User: The target is CsgH, a curli-like amyloid fiber formation chaperone from an unclassified Rhizobium.

Target sequence: MNSRTLFGTTDDTRIKACGIAVLGTDWAEFSPFIQAADDFNGSFEIGVVKTSRSGTSQTRQTNRIHVGVFAGTQIRLDRPASVALQMKVMDETGKVVCHLAQSIELDAASNL

Starting minibinder: NLLNGITVLVEVDLERRRLRIEIEYPDGEREEIEANLYDIPPGRTLRVRQTFDDDAGTLREQGPFVVAAAPDAEPDPDSPEGQIEVIVTPPPQ

Predicted structure:
Amino acid sequence: MNSRTLFGTTDDTRIKACGIAVLGTDWAEFSPFIQAADDFNGSFEIGVVKTSRSGTSQTRQTNRIHVGVFAGTQIRLDRPASVALQMKVMDETGKVVCHLAQSIELDAASNL
Amino acid sequence: NLLNGITVLVEVDLERRRLRIEIEYPDGEREEIEANLYDIPPGRTLRVRQTFDDDAGTLREQGPFVVAAAPDAEPDPDSPEGQIEVIVTPPPQ
């Protein structure tokens, strides 16, 4: 099993870091993170598209960031699967201050 | 029946301040979304919406389910709501 940190792209000094932490156990666990200035206000968006033998699952979450505080979330997906991840952080004007778009493949069990 | 046997369960744990959405497919595959209710201010709601795309290409929607963050909080109609949207599409033929 493995762990990965997928870093988002930011060019705004109000955002120290942003991305998605991925922990591989019996599940694949996806945990968005945002390290923003204490007075930052804006919104957060995450989309997860999972494709597996059972079809396609699309999840979208939106929430706000208020005075630098971000609501936590975790998404757990079974394996094997193909996963497309999209994340955006926007300020109050709608400017995108962090974004991530990346696909990963979750390994299959070999002897099943 | 046109449903594919996909089960979606929405569970609120007010003691731990968590929302959990579980999806179970007919072959036993599972998905789980957990959200932390601590970061939803009192008087706001979290909308959960589910959409099923059946074999005939017809979208079927359940929800939105409205989850209050605190049972005794007064609503704030000017505050934005958090939203979680889940769309499940069966495999193509």
């Amino acid at each position: 099993m493995n762990s990965r940190t997928l870093f988002g792209t930011t060019d705004d000094t109000r955002i120290k870091a942003c991305g998605i932490a991925v922990l591989g156990t019996d599940w694949a666990e996806f945990s968005p993170f945002i390290q923003a200035a204490d007075d930052f206000n804006g919104s957060f968006e995450i989309g997860v598209v999972k494709t597996s033998r059972s079809g396609t699952s699309q999840t979208r979450q939106t929430n706000r960031i208020h005075v630098g505080v971000f609501a936590g979330t975790q998404i757990r997906l079974d394996r094997p699967a193909s996963v497309a991840l999209q994340m955006k952080v926007m300020d109050e004007t709608g400017k995108v201050v962090c974004h991530l778009a990346q696909s990963i493949e979750l390994d299959a069990a070999s002897n099943l | 029946n046109l449903l594919n046997g996909i089960t979606v369960l929405v569970e609120v744990d007010l003691e731990r301040r968590r929302l959990r959405i579980e999806i179970e497919y007919p072959d036993g595959e599972r998905e789980e979304i957990e959200a932390n209710l601590y970061d939803i201010p009192p008087g706001r709601t979290l909308r959960v919406r589910q959409t099923f795309d059946d074999d005939a290409g017809t979208l079927r929607e359940q929800g939105p389910f409205v989850v209050a963050a605190a049972p005794d909080a007064e609503p704030d109609p000017d505050s934005p709501e958090g939203q979680i949207e889940v769309i499940v599409t069966p495999p193509p033929q």

All structures and outcomes discussed here are computed predictions rather than measurements, so real binding may differ.

What does the binder swap I87F do in the first round?

Expert: I87F is predicted to make little difference. It puts an aromatic ring in place of a branched side chain on binder strand 8, but neither version can be placed reliably on the target, so there are no contacts to compare. The starting design remains the incumbent, the best so far.

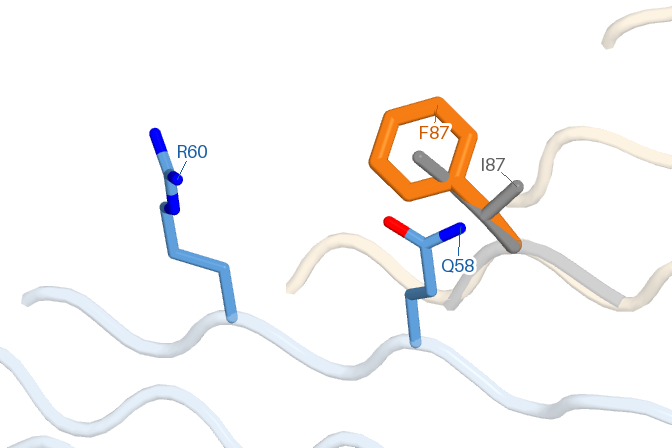
I87F is shown with target Gln58 and Arg60, with the old side chain in gray, the new one in orange and target residues in blue. Throughout, dashed lines are the polar contacts of just the one model drawn; a bond that most other predictions lack is treated as absent in the text.

User: What about Q83E, on the same strand?

Expert: Q83E is predicted to strengthen binding and is carried forward. The binder now adopts a credible pose, with its Glu83 backbone hydrogen-bonded to that of target Thr62. This bond does not involve the new carboxylate, so it leaves the preference for glutamate unexplained.

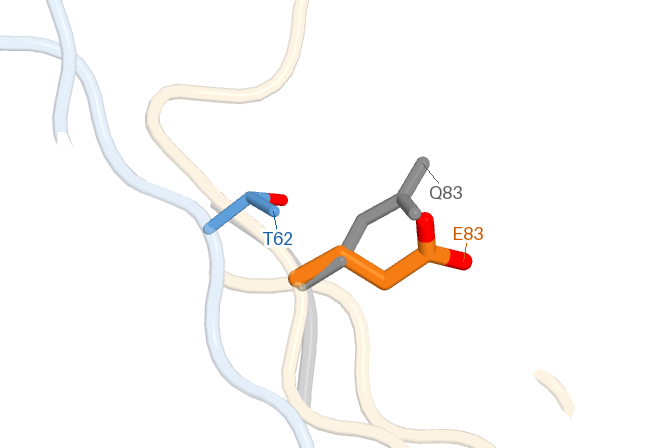
Q83E is shown beside target Thr62.

User: How does L9R/P80V/E81D fare?

Expert: The combination is predicted to be advantageous and becomes the incumbent. In a binder loop, Asp81 keeps the glutamate's backbone pairing with target Arg64 and hydrogen bond to His66, while settling against both and adding a hydrogen bond to target Asn63. Binder position 9, on strand 2, has no lasting contact either way, and Val80 loses the proline's faint contact with target Arg64. The shorter acid may fit better, but no swap is tested alone.

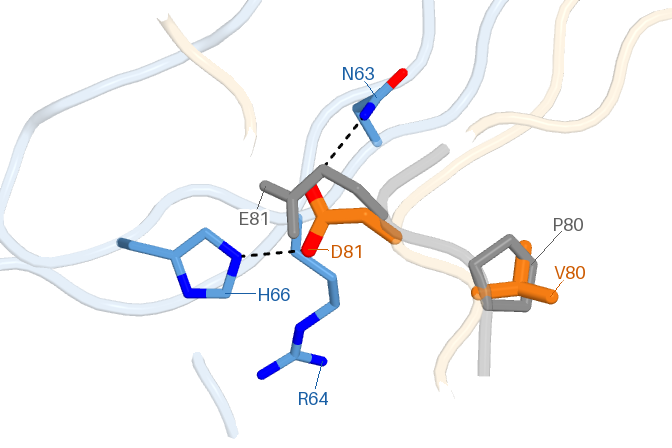
E81D and P80V are shown with target Asn63, Arg64 and His66.

User: What happens with E29Y/E31D/I40S?

Expert: This round is predicted to weaken binding, so the incumbent stays. On binder strand 4, Tyr29 lies against the target but gives up the glutamate's salt bridge to target Lys50 and hydrogen bonds to Ser52 and Ser54. Binder Asp31 retains its own bridge to that lysine, while Ser40, in a loop, loses a glancing contact with target Ala71. The lost polar network at position 29 is a plausible cause, though the swaps cannot be separated.

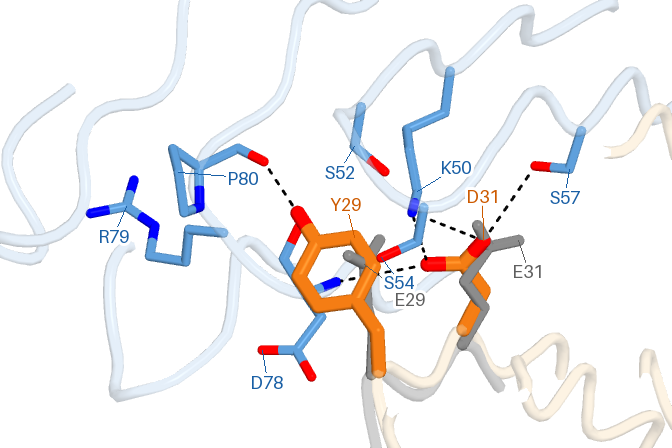
E29Y and E31D are shown with target residues including Lys50, Ser52, Ser54, Ser57 and Asp78.

User: And E31Y alone?

Expert: E31Y is predicted to be severely damaging and is dropped. Binder Glu31 forms a salt bridge with target Lys50 and a hydrogen bond with Ser57. Tyrosine trades these for contact with target Val48, Ser57, Thr59 and Ile75, including a hydrogen bond to Thr59, and still meets Leu77. The broader contact apparently cannot make up for losing the charge pair.

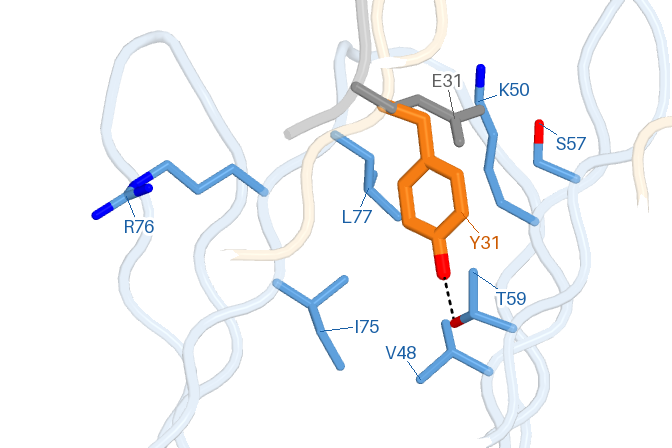
E31Y is shown among target Val48, Lys50, Ser57, Thr59, Ile75 and Leu77.

User: What comes of E29V/R30Y/E83Y?

Expert: Binding is predicted to weaken sharply, and the incumbent holds. Binder Val29 cannot reproduce the glutamate's polar bonds to target Lys50, Ser52 and Ser54. Binder Tyr30 preserves the contacts with target Trp27 and Asp78, and Tyr83 keeps its backbone bond while leaning on target Arg60 and Thr62. Removing the acid at 29 is again suspect, but the favorable Glu83 disappears too.

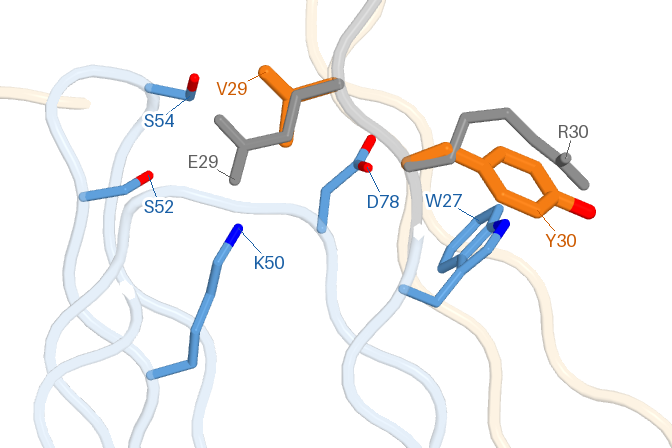
E29V and R30Y are shown with target Trp27, Lys50, Ser52, Ser54 and Asp78.

User: What does the loop swap R44A do?

Expert: R44A is predicted to be damaging and is not kept. Neither arginine nor alanine makes a persistent target contact here. Among other shifts, binder Asp81 loses its hydrogen bonds to target Asn63 and His66, so the effect may be indirect, but the local contacts do not explain it.

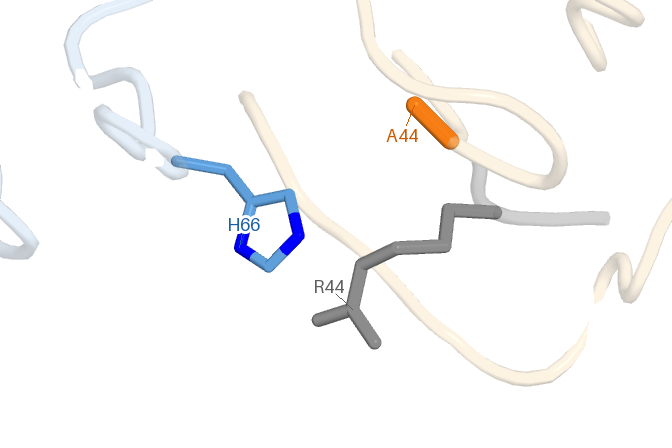
R44A is shown with target His66.

User: How about E31L/T89S/P91F?

Expert: These swaps are predicted to weaken binding greatly and are discarded. Binder Leu31 still touches target Leu77 but has no polar group for Lys50 or Ser57. On binder strand 8, Ser89 maintains the backbone pairing with target Thr56, and in the following loop Phe91 extends the proline's contact to span target Arg53 through Thr56. The result fits a need for the acid at 31, as E31Y suggests, although the other swaps may contribute.

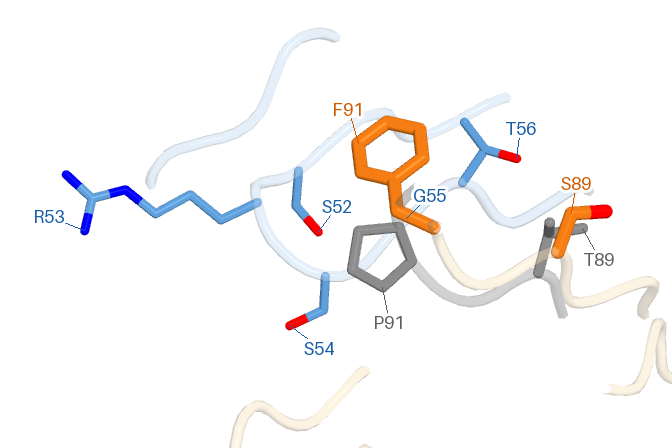
P91F and T89S are shown along target Ser52 through Thr56.

User: What is the outcome of A35V/I87T/V88H?

Expert: This set is predicted to strengthen binding, giving a new incumbent. Where binder Val88 only grazes target Thr56, His88 hydrogen-bonds to the backbone of target Ser54. Binder Thr87 keeps the backbone pairing with target Gln58, and Val35, on strand 4, makes only light contacts, as alanine does. Elsewhere, binder Asp27 gains contact with target Arg53, and binder Asn36 with target Gly72. A polar ring may suit the target loop's available backbone, but the credit belongs to the swaps together.

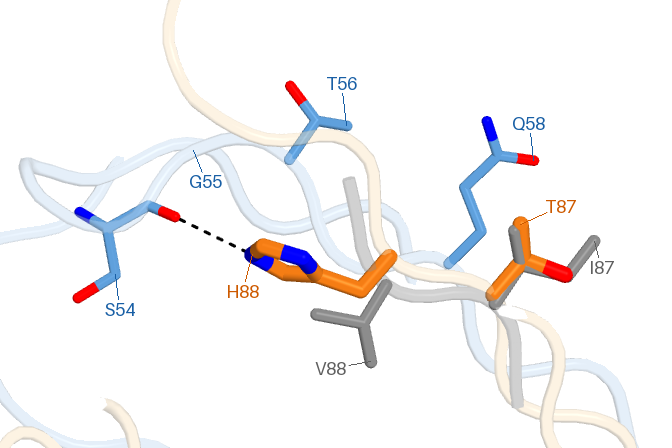
I87T and V88H are shown with target Ser54, Gly55, Thr56 and Gln58.

User: Where does E31Q/R44M/I84Y lead?

Expert: It is predicted to be highly damaging, so the incumbent stands. Binder Gln31 keeps the hydrogen bond to target Ser57 but loses the salt bridge to Lys50. Binder Met44 removes a positive charge near target Arg64, and Tyr84, on strand 8, adds a hydrogen bond to target Asn63. Glutamine's resemblance to glutamate points to charge as important at 31, though binder Asp39 also loses its hold on target Phe70 through Gly72.

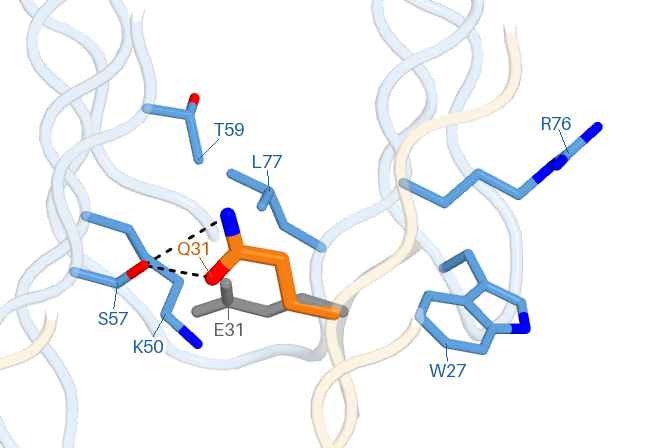
E31Q is shown with target residues including Lys50, Ser57 and Leu77.

User: What about E32R/L46I/D81Q?

Expert: The round is predicted to weaken binding and is set aside. On binder strand 4, Glu32 rests against target Trp27 and forms a salt bridge with Arg76. Arginine keeps the backbone pairing but loses the tryptophan contact and puts positive charges side by side, which probably costs something. Binder Gln81 also loses the aspartate's contacts with target His66, and Ile46, on strand 5, loses a marginal contact with target Asn63.

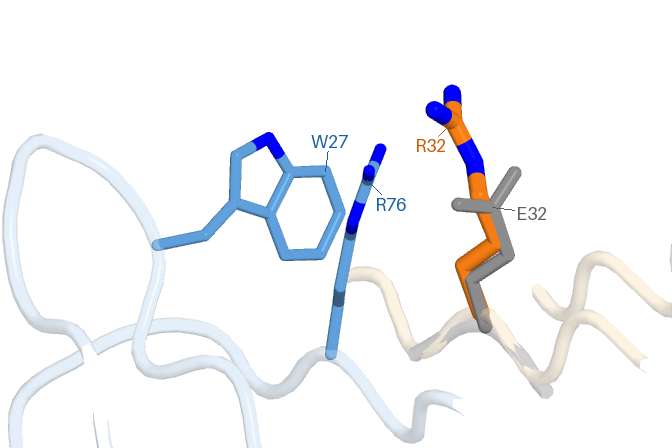
E32R is shown with target Trp27 and Arg76.

User: How does V35L/N36L/P91S compare?

Expert: It is predicted to weaken binding substantially, leaving the incumbent in place. On binder strand 4, Leu35 sits against target Ala71, and Leu36 preserves the asparagine's contacts with target Gly72. Binder Ser91 exchanges the proline's surface contact for hydrogen bonds to the target backbone from Arg53 to Gly55. These changes do not explain so large a setback, although binder Glu29 also loses a salt bridge to target Arg53.

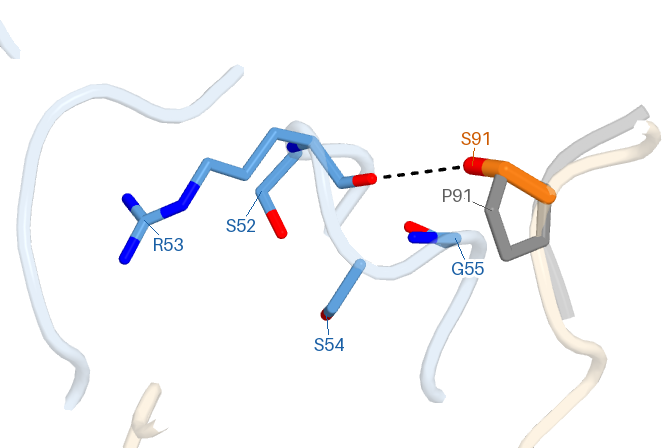
P91S is shown along target Ser52 through Gly55.

User: And E32K/R44M/E83R?

Expert: This combination is predicted to be very damaging and is not adopted. Binder Lys32 still contacts target Trp27, but like arginine it replaces the salt bridge to target Arg76 with a likely repulsion. Binder Arg83 keeps its backbone bond while reversing the charge, and Met44 only brushes target Asn63. Binder Asp39 again loses contact with target Phe70 through Gly72, so several causes are possible.

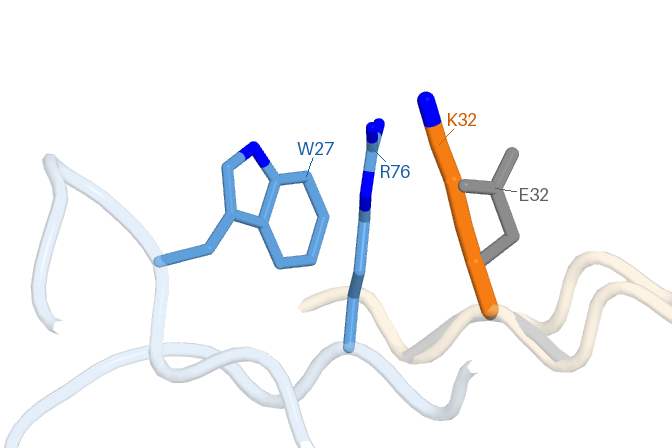
E32K is shown with target Trp27 and Arg76.

User: What does V86T do on strand 8?

Expert: V86T is predicted to be tolerated, with no clear gain, so the incumbent keeps valine. Binder Val86 skims target Ser57 through Thr59, whereas the similarly shaped threonine hydrogen-bonds to Thr59. That bond may only repay the cost of taking the hydroxyl out of water.

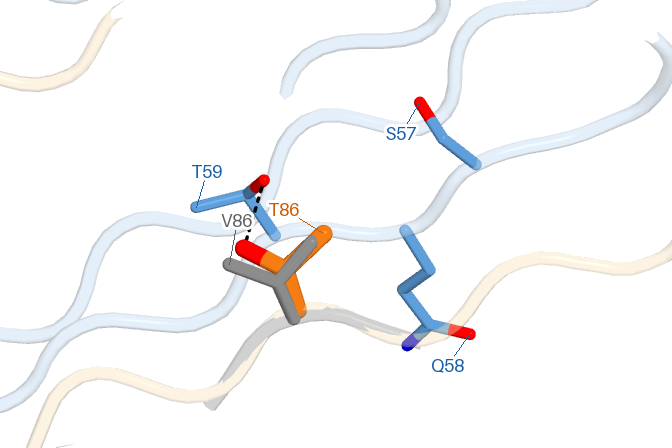
V86T is shown with target Ser57, Gln58 and Thr59.

User: What follows from E32P/E85D/T89V?

Expert: Binding is predicted to weaken drastically, and none of the swaps is kept. Binder Pro32 loses both the salt bridge and the backbone pairing with target Arg76. The pose shifts, and binder Glu34 pairs with that arginine instead. On binder strand 8, Asp85 and Val89 retain their backbone bonds to target Arg60 and Thr56. Proline lacks an amide hydrogen, so it plausibly disrupts the pairing of strand 4.

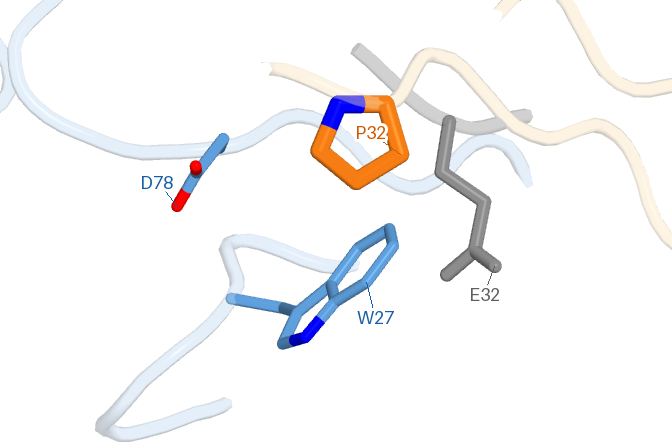
E32P is shown with target Trp27 and Asp78, with the old binder laid onto the new pose.

User: How does R30E fare?

Expert: R30E is predicted to be damaging, so arginine stays. In the incumbent, binder Arg30 forms a salt bridge with target Asp78. Glutamate preserves the backbone bonds to that residue and the contact with target Trp27, but loses the bridge. This suggests that the otherwise acidic stretch of strand 4 benefits from a positive charge here.

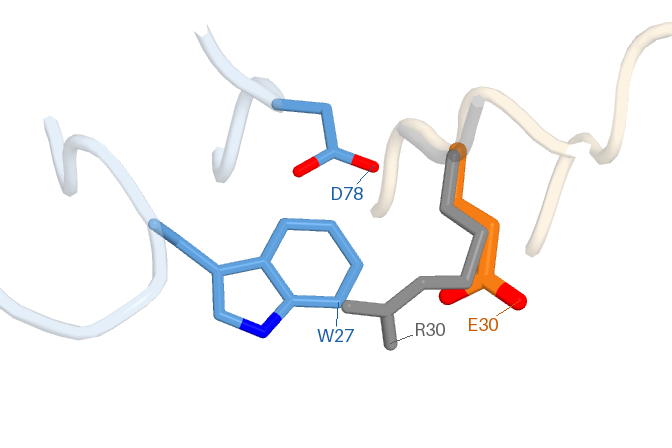
R30E is shown with target Trp27 and Asp78.

User: What about D39V/E83K/P91D?

Expert: These swaps are predicted to be strongly damaging, and the incumbent is unchanged. In a binder loop, Val39 still lies against target Val69 through Ala71 but cannot make the aspartate's hydrogen bond to the Gly72 backbone. Binder Asp91 loses the proline's contact with target Ser54, and Lys83 keeps its backbone bond but reverses the charge. Any of these could contribute.

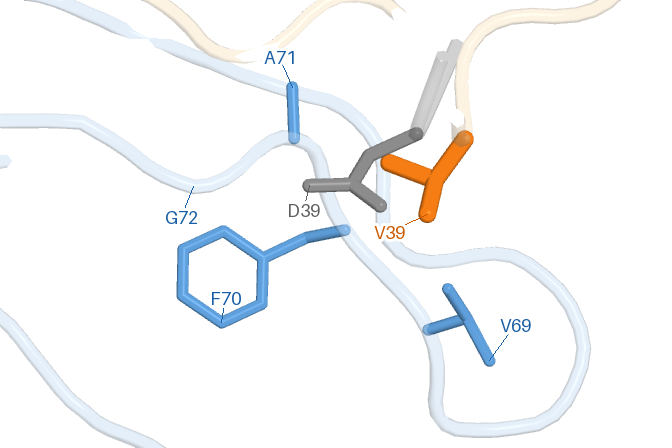
D39V is shown with target Val69, Phe70, Ala71 and Gly72.

User: Which design is best overall?

Expert: The incumbent carrying L9R/A35V/P80V/E81D/Q83E/I87T/V88H is predicted to bind far better than the start, with a confidently modelled interface.

Final sequence: NLLNGITVRVEVDLERRRLRIEIEYPDGEREEIEVNLYDIPPGRTLRVRQTFDDDAGTLREQGPFVVAAAPDAEPDPDSVDGEIEVTHTPPPQ

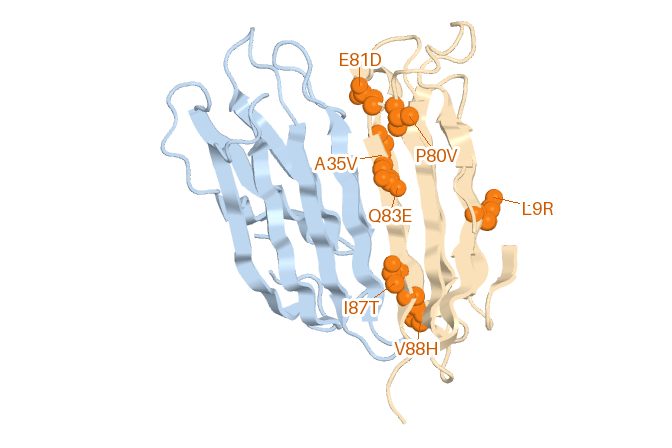
The whole final complex is shown with the target in pale blue, the binder in pale orange and side chains that differ from the start as orange spheres.

User: What does this target want from a binder?

Expert: The predictions favor backbone pairing of binder strand 4 with target Gly72 through Asp78, and of strand 8 with target Thr56 through Thr62. Along strand 4 they favor complementary charges: binder Glu29 and Glu31 for target Lys50, Asp27 and Glu29 for target Arg53, Glu32 and Glu34 for target Arg76, and Arg30 for target Asp78. Single swaps support Glu31 and Arg30 most directly. Binder Ile33 adds nonpolar contact with target Thr59 and Ile75.

Elsewhere on the binder, they favor Glu83 over glutamine and Arg44 over alanine, for unclear reasons, and accept valine or threonine at 86. Short acids at 39 and 81 and histidine at 88 supply hydrogen bonds to target loops, though their support comes from combined swaps. The changes to avoid are uncharged replacements at binder 29 or 31, an acid at 30 and, judging from combinations, a positive charge at 32 or 83 or a proline within the paired stretch of strand 4.